Substitutions in a minibinder against ribosomal protein uS10

A phenylalanine flanked by two prolines sat in a loop at the centre of the site, with lysines and arginines nearby. The target was small ribosomal subunit protein uS10 from Alphaproteobacteria. All structures and binding outcomes here were computed, and none came from an assay.

Target sequence: MSGSQKITMYLRSYDSASLARAVSSIVETASRSGAKVSGPIPFPKRVRKFTVLRSPFANKEARDQFEIDSYCRLVILEIPEQFSSTVIEALKLLDLGSNVDVQIKAG

Starting binder, 75 residues: PSEEAREIAAILAGNGLPEPYIQWIVFQFAQMARKGYPVDRDEVLQMWIDEQHSYGPEEAENSAEQGLEELAAAQ

Modelled complex:
């Protein structure tokens, strides 16, 4: 029965630079506020490829291939009970940018 | 490879993950251990399994190929 809370954060973005900045902000803020931080833990890059023909009769050499990548990082916070509200309030104030999606899971 | 690495690979293979992803994940666990991250192994493995299973078949193949390229570049 430890006096700590575990919070798992999934951060996703199509822009790896923005994701890296958001992850760094979370790690720095959580550490300053007293949380023990595990991460960033990378997930495999999600790669979507699409092939578009230029015309109905275009040969395969004229095909266009487009790629959309999405990135995901996992950050796990172990927050001592005495710092829990401080850490959560500090994380709520962060501006991570509109192109970074954050999903928070308690427990 | 360590006994833990073989155990992890067996778990992932039993869950149907492609071999390139399995090798990438085993590498990530070794890096996490070197950094001293105190994470629940089974929980993180399940998160990776669930994420991979959310991919469509073509998407999973593309992502596994990219993971192998990333691993080769890291060595």
């Amino acid at each position: 029965m430890s006096g700590s809370q575990k919070i798992t954060m999934y951060l996703r973005s199509y822009d790896s630079a923005s994701l890296a900045r958001a992850v760094s902000s979370i790690v720095e803020t959580a550490s300053r506020s007293g949380a023990k931080v595990s991460g960033p833990i990378p997930f495999p890059k999600r790669v979507r490829k699409f092939t578009v023909l230029r015309s109905p009769f275009a040969n395969k050499e004229a095909r266009d291939q487009f790629e959309i990548d999405s990135y995901c990082r996992l950050v796990i916070l172990e927050i001592p009970e005495q710092f829990s509200s401080t850490v959560i309030e500090a994380l709520k104030l962060l501006d991570l940018g509109s192109n970074v999606d954050v999903q928070i899971k308690a427990g | 490879p360590s006994e833990e690495a073989r155990e992890i690979a067996a778990i992932l293979a039993g869950n149907g993950l492609p071999e390139p992803y399995i090798q990438w994940i085993v590498f990530q666990f070794a890096q996490m251990a070197r950094k001293g991250y105190p994470v629940d192994r089974d929980e993180v493995l399940q998160m990776w399994i669930d994420e991979q299973h959310s991919y469509g078949p073509e998407e999973a193949e593309n992502s596994a190929e990219q993971g192998l390229e990333e691993l080769a570049a890291a060595q």

Each mutant was compared with the template, the best design at that point, beginning with the starting binder.

The first mutant combined V39D and E51H. Binder loop residue Val39 had grazed target Ser38 and Ile41, while Glu51 in helix 3 had formed a salt bridge with target Arg12 and lain against Phe43. With these substitutions, predicted binding went down. No reliable pose emerged, so the loss of the charge pair was only a possible cause.

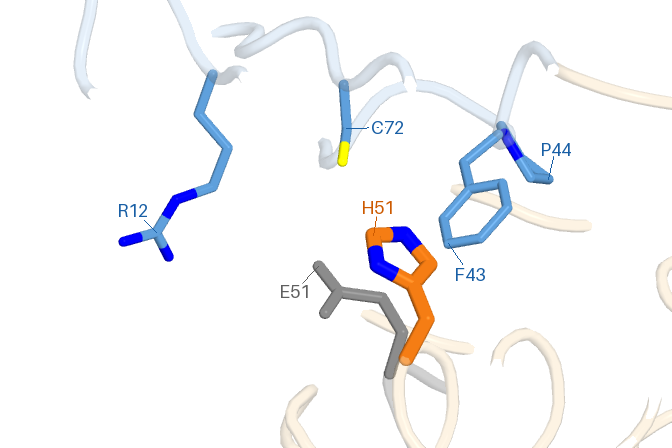
E51H near target Arg12, Phe43 and Pro44, with the old side chain gray, the new one orange and target residues blue. Only one of the repeated predictions is pictured each time, with dashes for its possible hydrogen bonds; a bond that most other predictions lack is treated as absent in the text.

Y21F, W48Y and Q66N changed helices 2, 3 and 4. Tyr21 had touched target Pro44, Trp48 had covered target Ile41 and Phe43 and hydrogen-bonded to the Pro42 backbone, and Gln66 had met target Lys45 and Val47. The predicted effect on binding was positive, and this mutant became the template. Phe21 kept its contact, Tyr48 added target Pro44 to those of the tryptophan, and Asn66 hydrogen-bonded to target Lys45. The smaller ring at 48 may have fitted the loop better, though its share was not isolated.

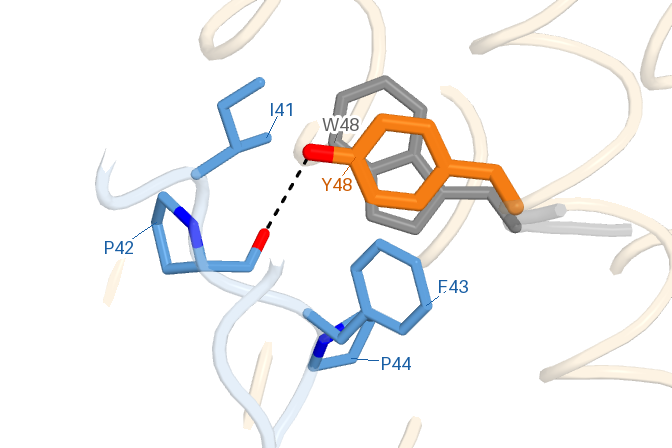
W48Y beside target Ile41, Pro42, Phe43 and Pro44.

S54M and E70L replaced a helix 3 serine whose backbone bonded to target Arg46 and a helix 4 glutamate paired with target Lys45. In this mutant, the modelled interaction was weakened. Met54 found no lasting partner, Leu70 only brushed the lysine, and binder Tyr55 and Asn66 lost hydrogen bonds. Nonpolar side chains seemed a poor exchange for these polar links.

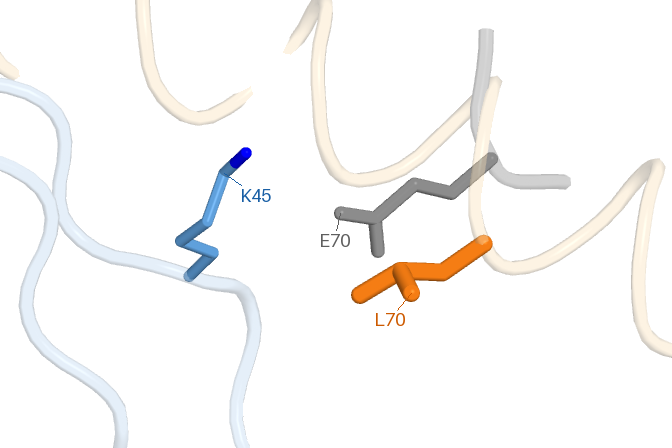
E70L beside target Lys45.

F29L, E59D and S63I came together. Phe29 in helix 2 had made no persistent target contact. In helix 4, Glu59 had paired with target Arg46, and Ser63 had bonded to the target backbone at Lys45 and Val47. Predicted binding fell. Asp59 paired with target Arg46 and Arg48, but Ile63 rested on target Pro44, and binder Tyr37 let go of target Gly39. Losing the serine hydroxyl probably outweighed the new contacts.

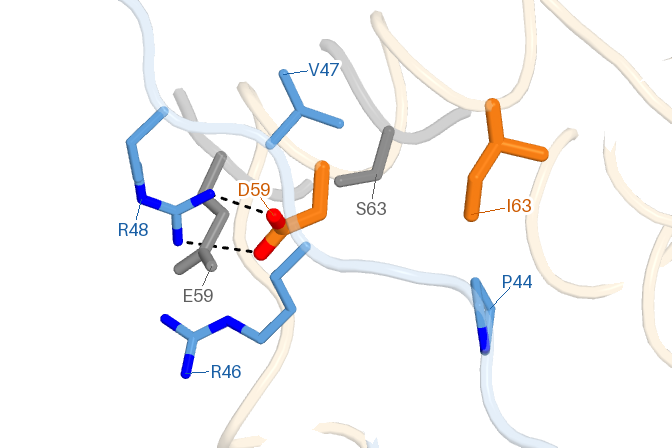
E59D and S63I near target Pro44, Arg46, Val47 and Arg48, with the old binder laid onto the new pose.

M32A and E43Q altered a helix 2 methionine lying on target Ile41 and a helix 3 glutamate paired with target Lys6. The computed effect on binding was negative. Ala32 no longer reached the target, and Gln43 hydrogen-bonded to target Lys6 and Thr8. Although binder Asp40 took over the salt bridge, this apparently did not make up for the lost packing or charge.

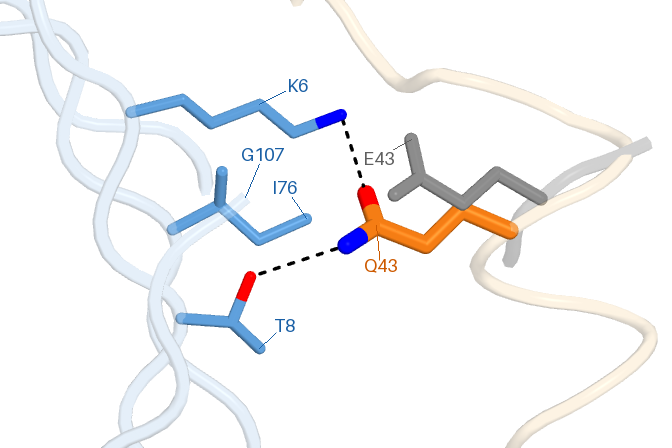
E43Q among target Lys6, Thr8, Ile76 and Gly107.

Q28I and N62F followed. Gln28 in helix 2 had touched target Pro42, and Asn62 in helix 4 had touched target Val47 and Lys49. The predicted interaction was greatly weakened. The binder could not be placed with confidence, leaving no contacts to explain the drop.

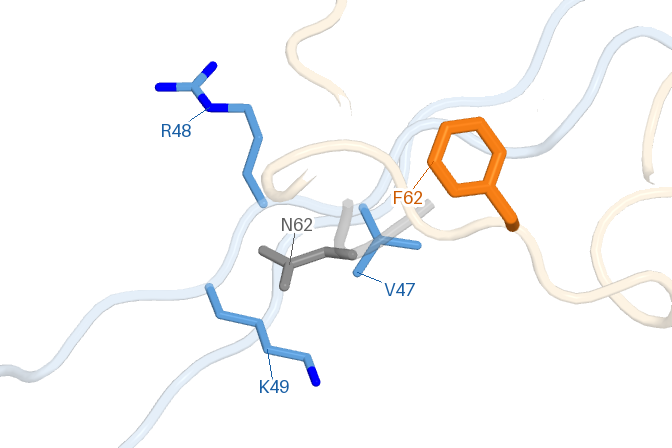
N62F near target Val47, Arg48 and Lys49, with the mutant laid onto the template's pose.

Y48Q and Q52D both lay in helix 3. Tyr48 had spanned the target loop from Ile41 to Pro44, whereas Gln52 had lacked a regular partner. Predicted binding went down sharply. No dependable pose was found, but removing an aromatic ring from this nonpolar patch was a plausible cause.

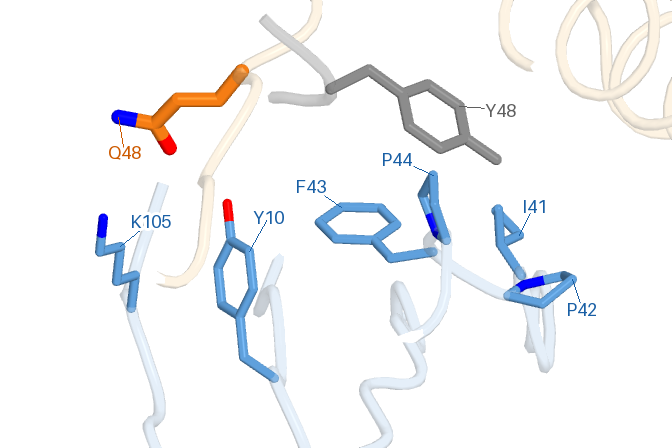
Y48Q near target Ile41 through Pro44, with the mutant laid onto the template's pose.

W24I and E51Y replaced the helix 2 tryptophan covering target Pro42, Phe43 and Pro44 and the glutamate paired with target Arg12. The effect on modelled binding was strongly negative. Ile24 reached only target Pro44, while Tyr51 lay against target Phe43, Pro44, Arg46 and Cys72. The added packing apparently could not replace both the broad indole ring and the salt bridge.

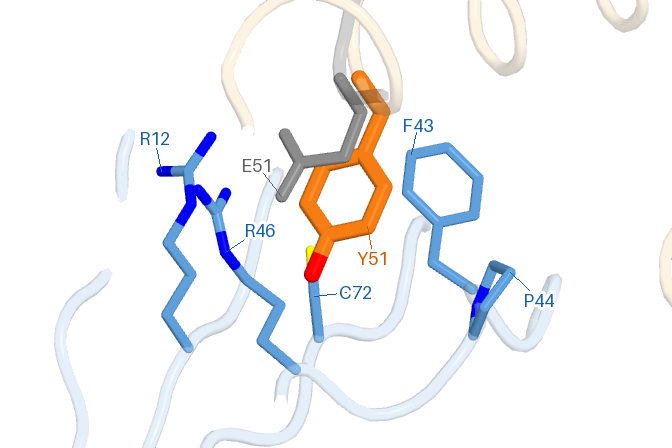
E51Y among target Arg12, Phe43, Pro44, Arg46 and Cys72.

E43K and Y48W reversed the charge facing target Lys6 and enlarged the ring on the target's central loop. The computed interaction was much weakened. Lys43 touched target Gly107 instead, and Trp48 lost target Pro44. Placing lysine opposite lysine probably contributed.

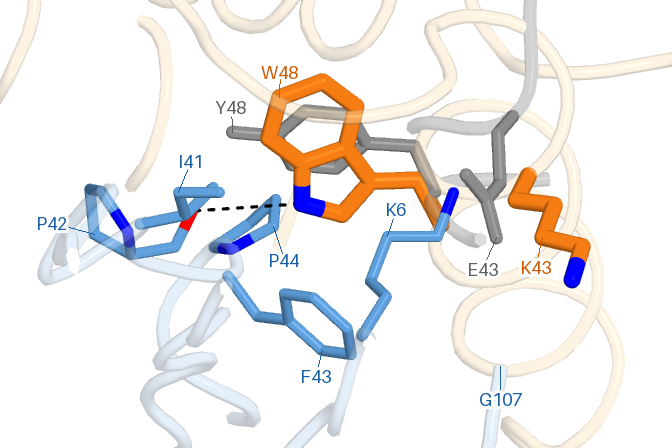
Y48W and E43K with target Lys6, Ile41 through Pro44, and Gly107.

P38D and Y55M changed two binder loops. Pro38 had only skimmed target Ser38, and Tyr55 had leaned on target Arg46 and bonded to the Pro44 backbone. Predicted binding went up markedly, and both substitutions entered the template. Asp38 formed a salt bridge with target Lys36 and a backbone hydrogen bond to target Ser38, despite the like charge of target Glu78 nearby. Met55 kept the arginine contact, and binder Val39 and Met47 gained packing. The new charge pair may have anchored this edge of the interface.

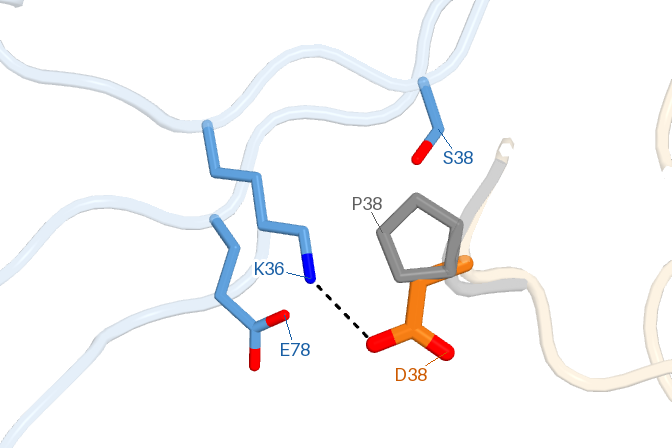
P38D beside target Lys36, Ser38 and Glu78.

D38Q and Y48W replaced the aspartate paired with target Lys36 and the tyrosine bonded to the backbone of target Pro42. The predicted effect on binding was heavily negative. Gln38 kept only a hydrogen bond to the lysine, and Trp48 covered target Ile41 and Phe43 without the backbone bond or the Pro44 contact. Either change could have accounted for the drop.

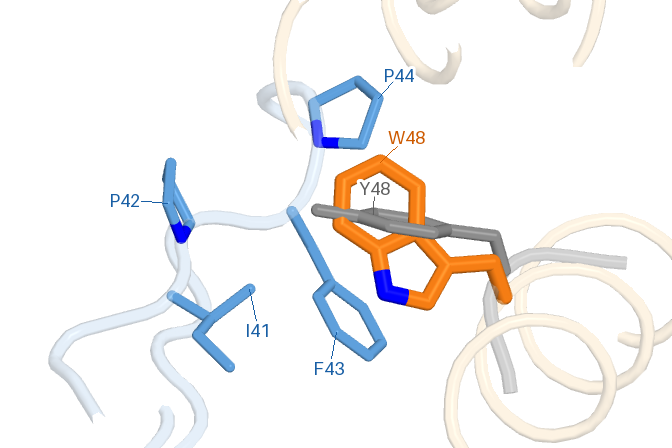
Y48W against target Ile41, Pro42, Phe43 and Pro44.

Y37S and N66V came next. Binder loop residue Tyr37 had lain over target Ser38, Gly39 and Ile41, bonding to the glycine backbone, and Asn66 had bonded to target Lys45. The modelled interaction was greatly weakened. Ser37 lost steady contact, and Val66 kept its packing but no hydrogen bond. Serine was probably too short to cover this stretch of backbone.

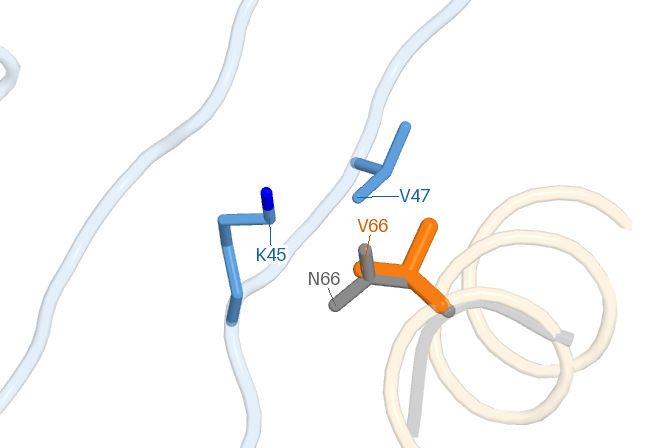
N66V beside target Lys45 and Val47.

Y37N and E43L exchanged the same tyrosine and the glutamate paired with target Lys6. Predicted binding fell steeply. Asn37 kept the backbone bond but touched only target Gly39, and Leu43 made glancing contact with target Lys6 and Ile76. Binder Asp40 again picked up the salt bridge, apparently without compensating for the missing ring and glutamate.

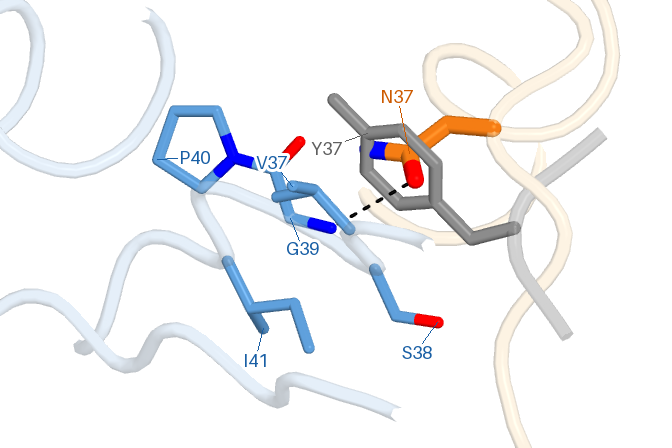
Y37N along target Val37 through Ile41.

Y48W, N62H and S63T altered the tyrosine on the target's central loop, the asparagine on target Val47 and Lys49, and the serine bonded to the target backbone. The computed effect on binding was strongly negative. Trp48 again missed target Pro44, His62 kept both contacts, and Thr63 bonded to target Val47 but not Lys45. Extra bulk at 48 or 63 may have disturbed a close fit.

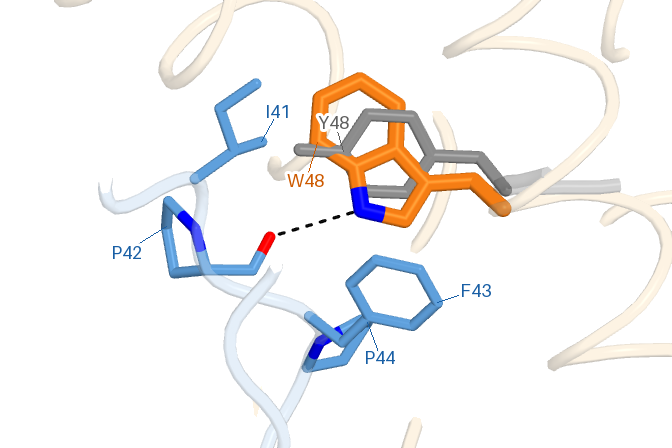
Y48W beside target Ile41 through Pro44.

D38P and M47I replaced the partner of target Lys36 and a helix 3 methionine lying on target Tyr10, Phe43 and Leu74. The predicted interaction was much weakened. Ile47 kept those neighbours, but Pro38 made only faint contacts. Proline has neither a charge nor a backbone NH, which made position 38 the likelier cause.

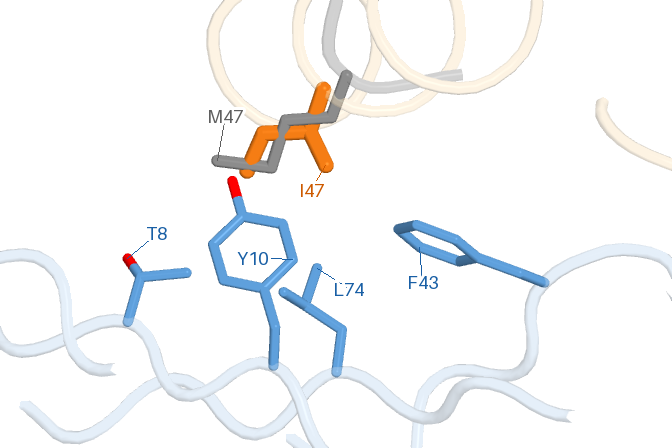
M47I among target Thr8, Tyr10, Phe43 and Leu74.

Q52I and N66E changed a glutamine with no lasting target contact and the asparagine bonded to target Lys45. Predicted binding went up, and this mutant became the template. Ile52 settled against target Pro44, and Glu66 formed a salt bridge with the lysine. Both the nonpolar packing and the complementary charge could have helped.

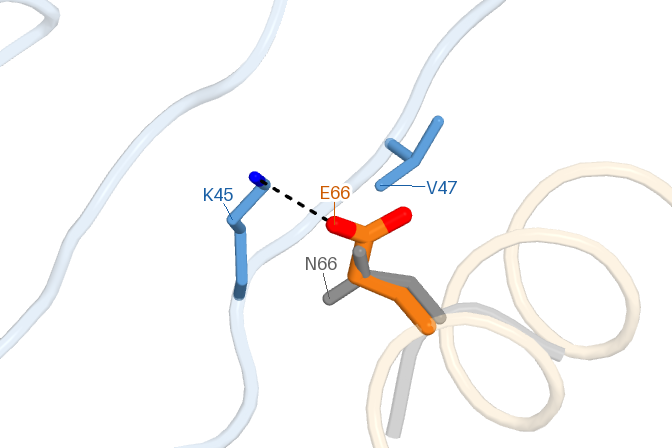
N66E beside target Lys45 and Val47.

Y37W and M47D replaced the tyrosine bonded to target Gly39 and the methionine then touching target Phe43 and Leu74. The effect on predicted binding was about neutral, and the template was kept. Trp37 lost the hydrogen bond but extended onto target Pro40, while Asp47 left target Leu74 and bonded to Tyr10. Gains and losses may have cancelled.

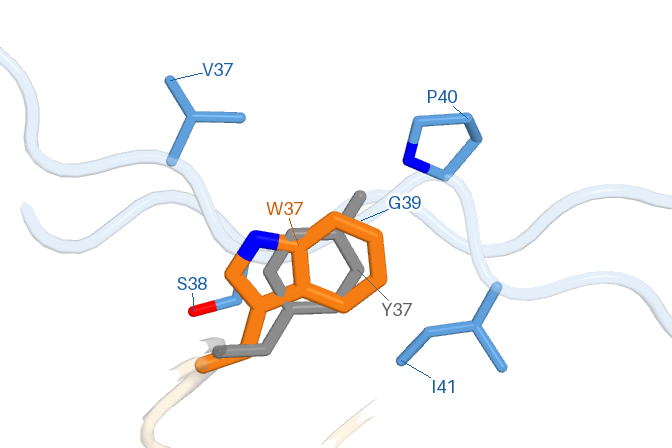
Y37W along target Val37 through Ile41.

M47V and I52Y changed that methionine again, along with the isoleucine on target Pro44. The modelled interaction was greatly weakened. Val47 touched target Tyr10 and Phe43 but not Leu74, and binder Tyr52 and Tyr48 both lacked contact with target Pro44. A large ring at 52 may have been a poor fit beside the loop.

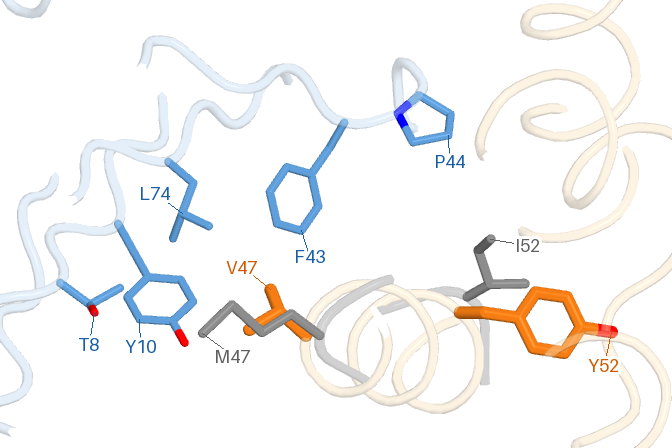
M47V and I52Y near target Tyr10, Phe43, Pro44 and Leu74.

The best design overall carried Y21F, P38D, W48Y, Q52I, Y55M and Q66E relative to the start. It ranked far above the start in predicted binding, and its interface was modelled with confidence.

Final binder: PSEEAREIAAILAGNGLPEPFIQWIVFQFAQMARKGYDVDRDEVLQMYIDEIHSMGPEEAENSAEEGLEELAAAQ

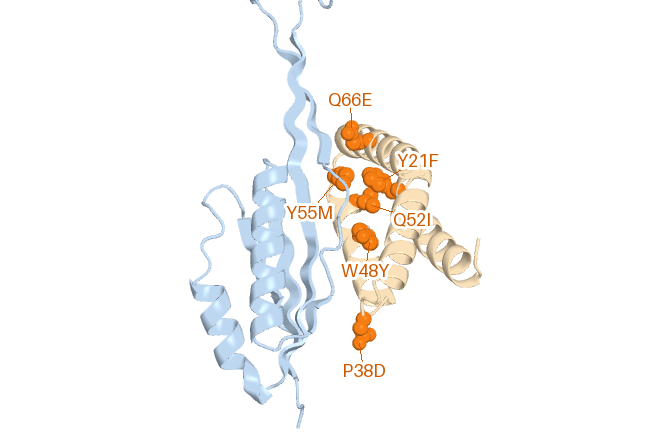
The final complex, with the target pale blue, the binder pale orange and side chains that differ from the start as orange spheres.

Because substitutions always came in groups, preferences at single positions remained inferences. The predictions favored aromatic and nonpolar cover over the target loop from Ile41 to Pro44, supplied by binder Phe21, Trp24, Met32, Tyr48 and Ile52, with Gln28 alongside. Around this core they favored acidic binder residues facing basic target residues: Asp38 with Lys36, Glu43 with Lys6, Glu51 with Arg12, Glu59 with Arg46, and Glu66 with Lys45. Exposed target backbone was best met by an aromatic ring at binder position 37 and a small serine at 63. Binder position 47 accepted methionine or, together with Trp37, aspartate.

The predictions disfavored mutants that shrank the binder's rings at 24 or 37, put tryptophan or glutamine at 48, placed a branched side chain at 63, or removed the negative charge at 38, 43 or 51.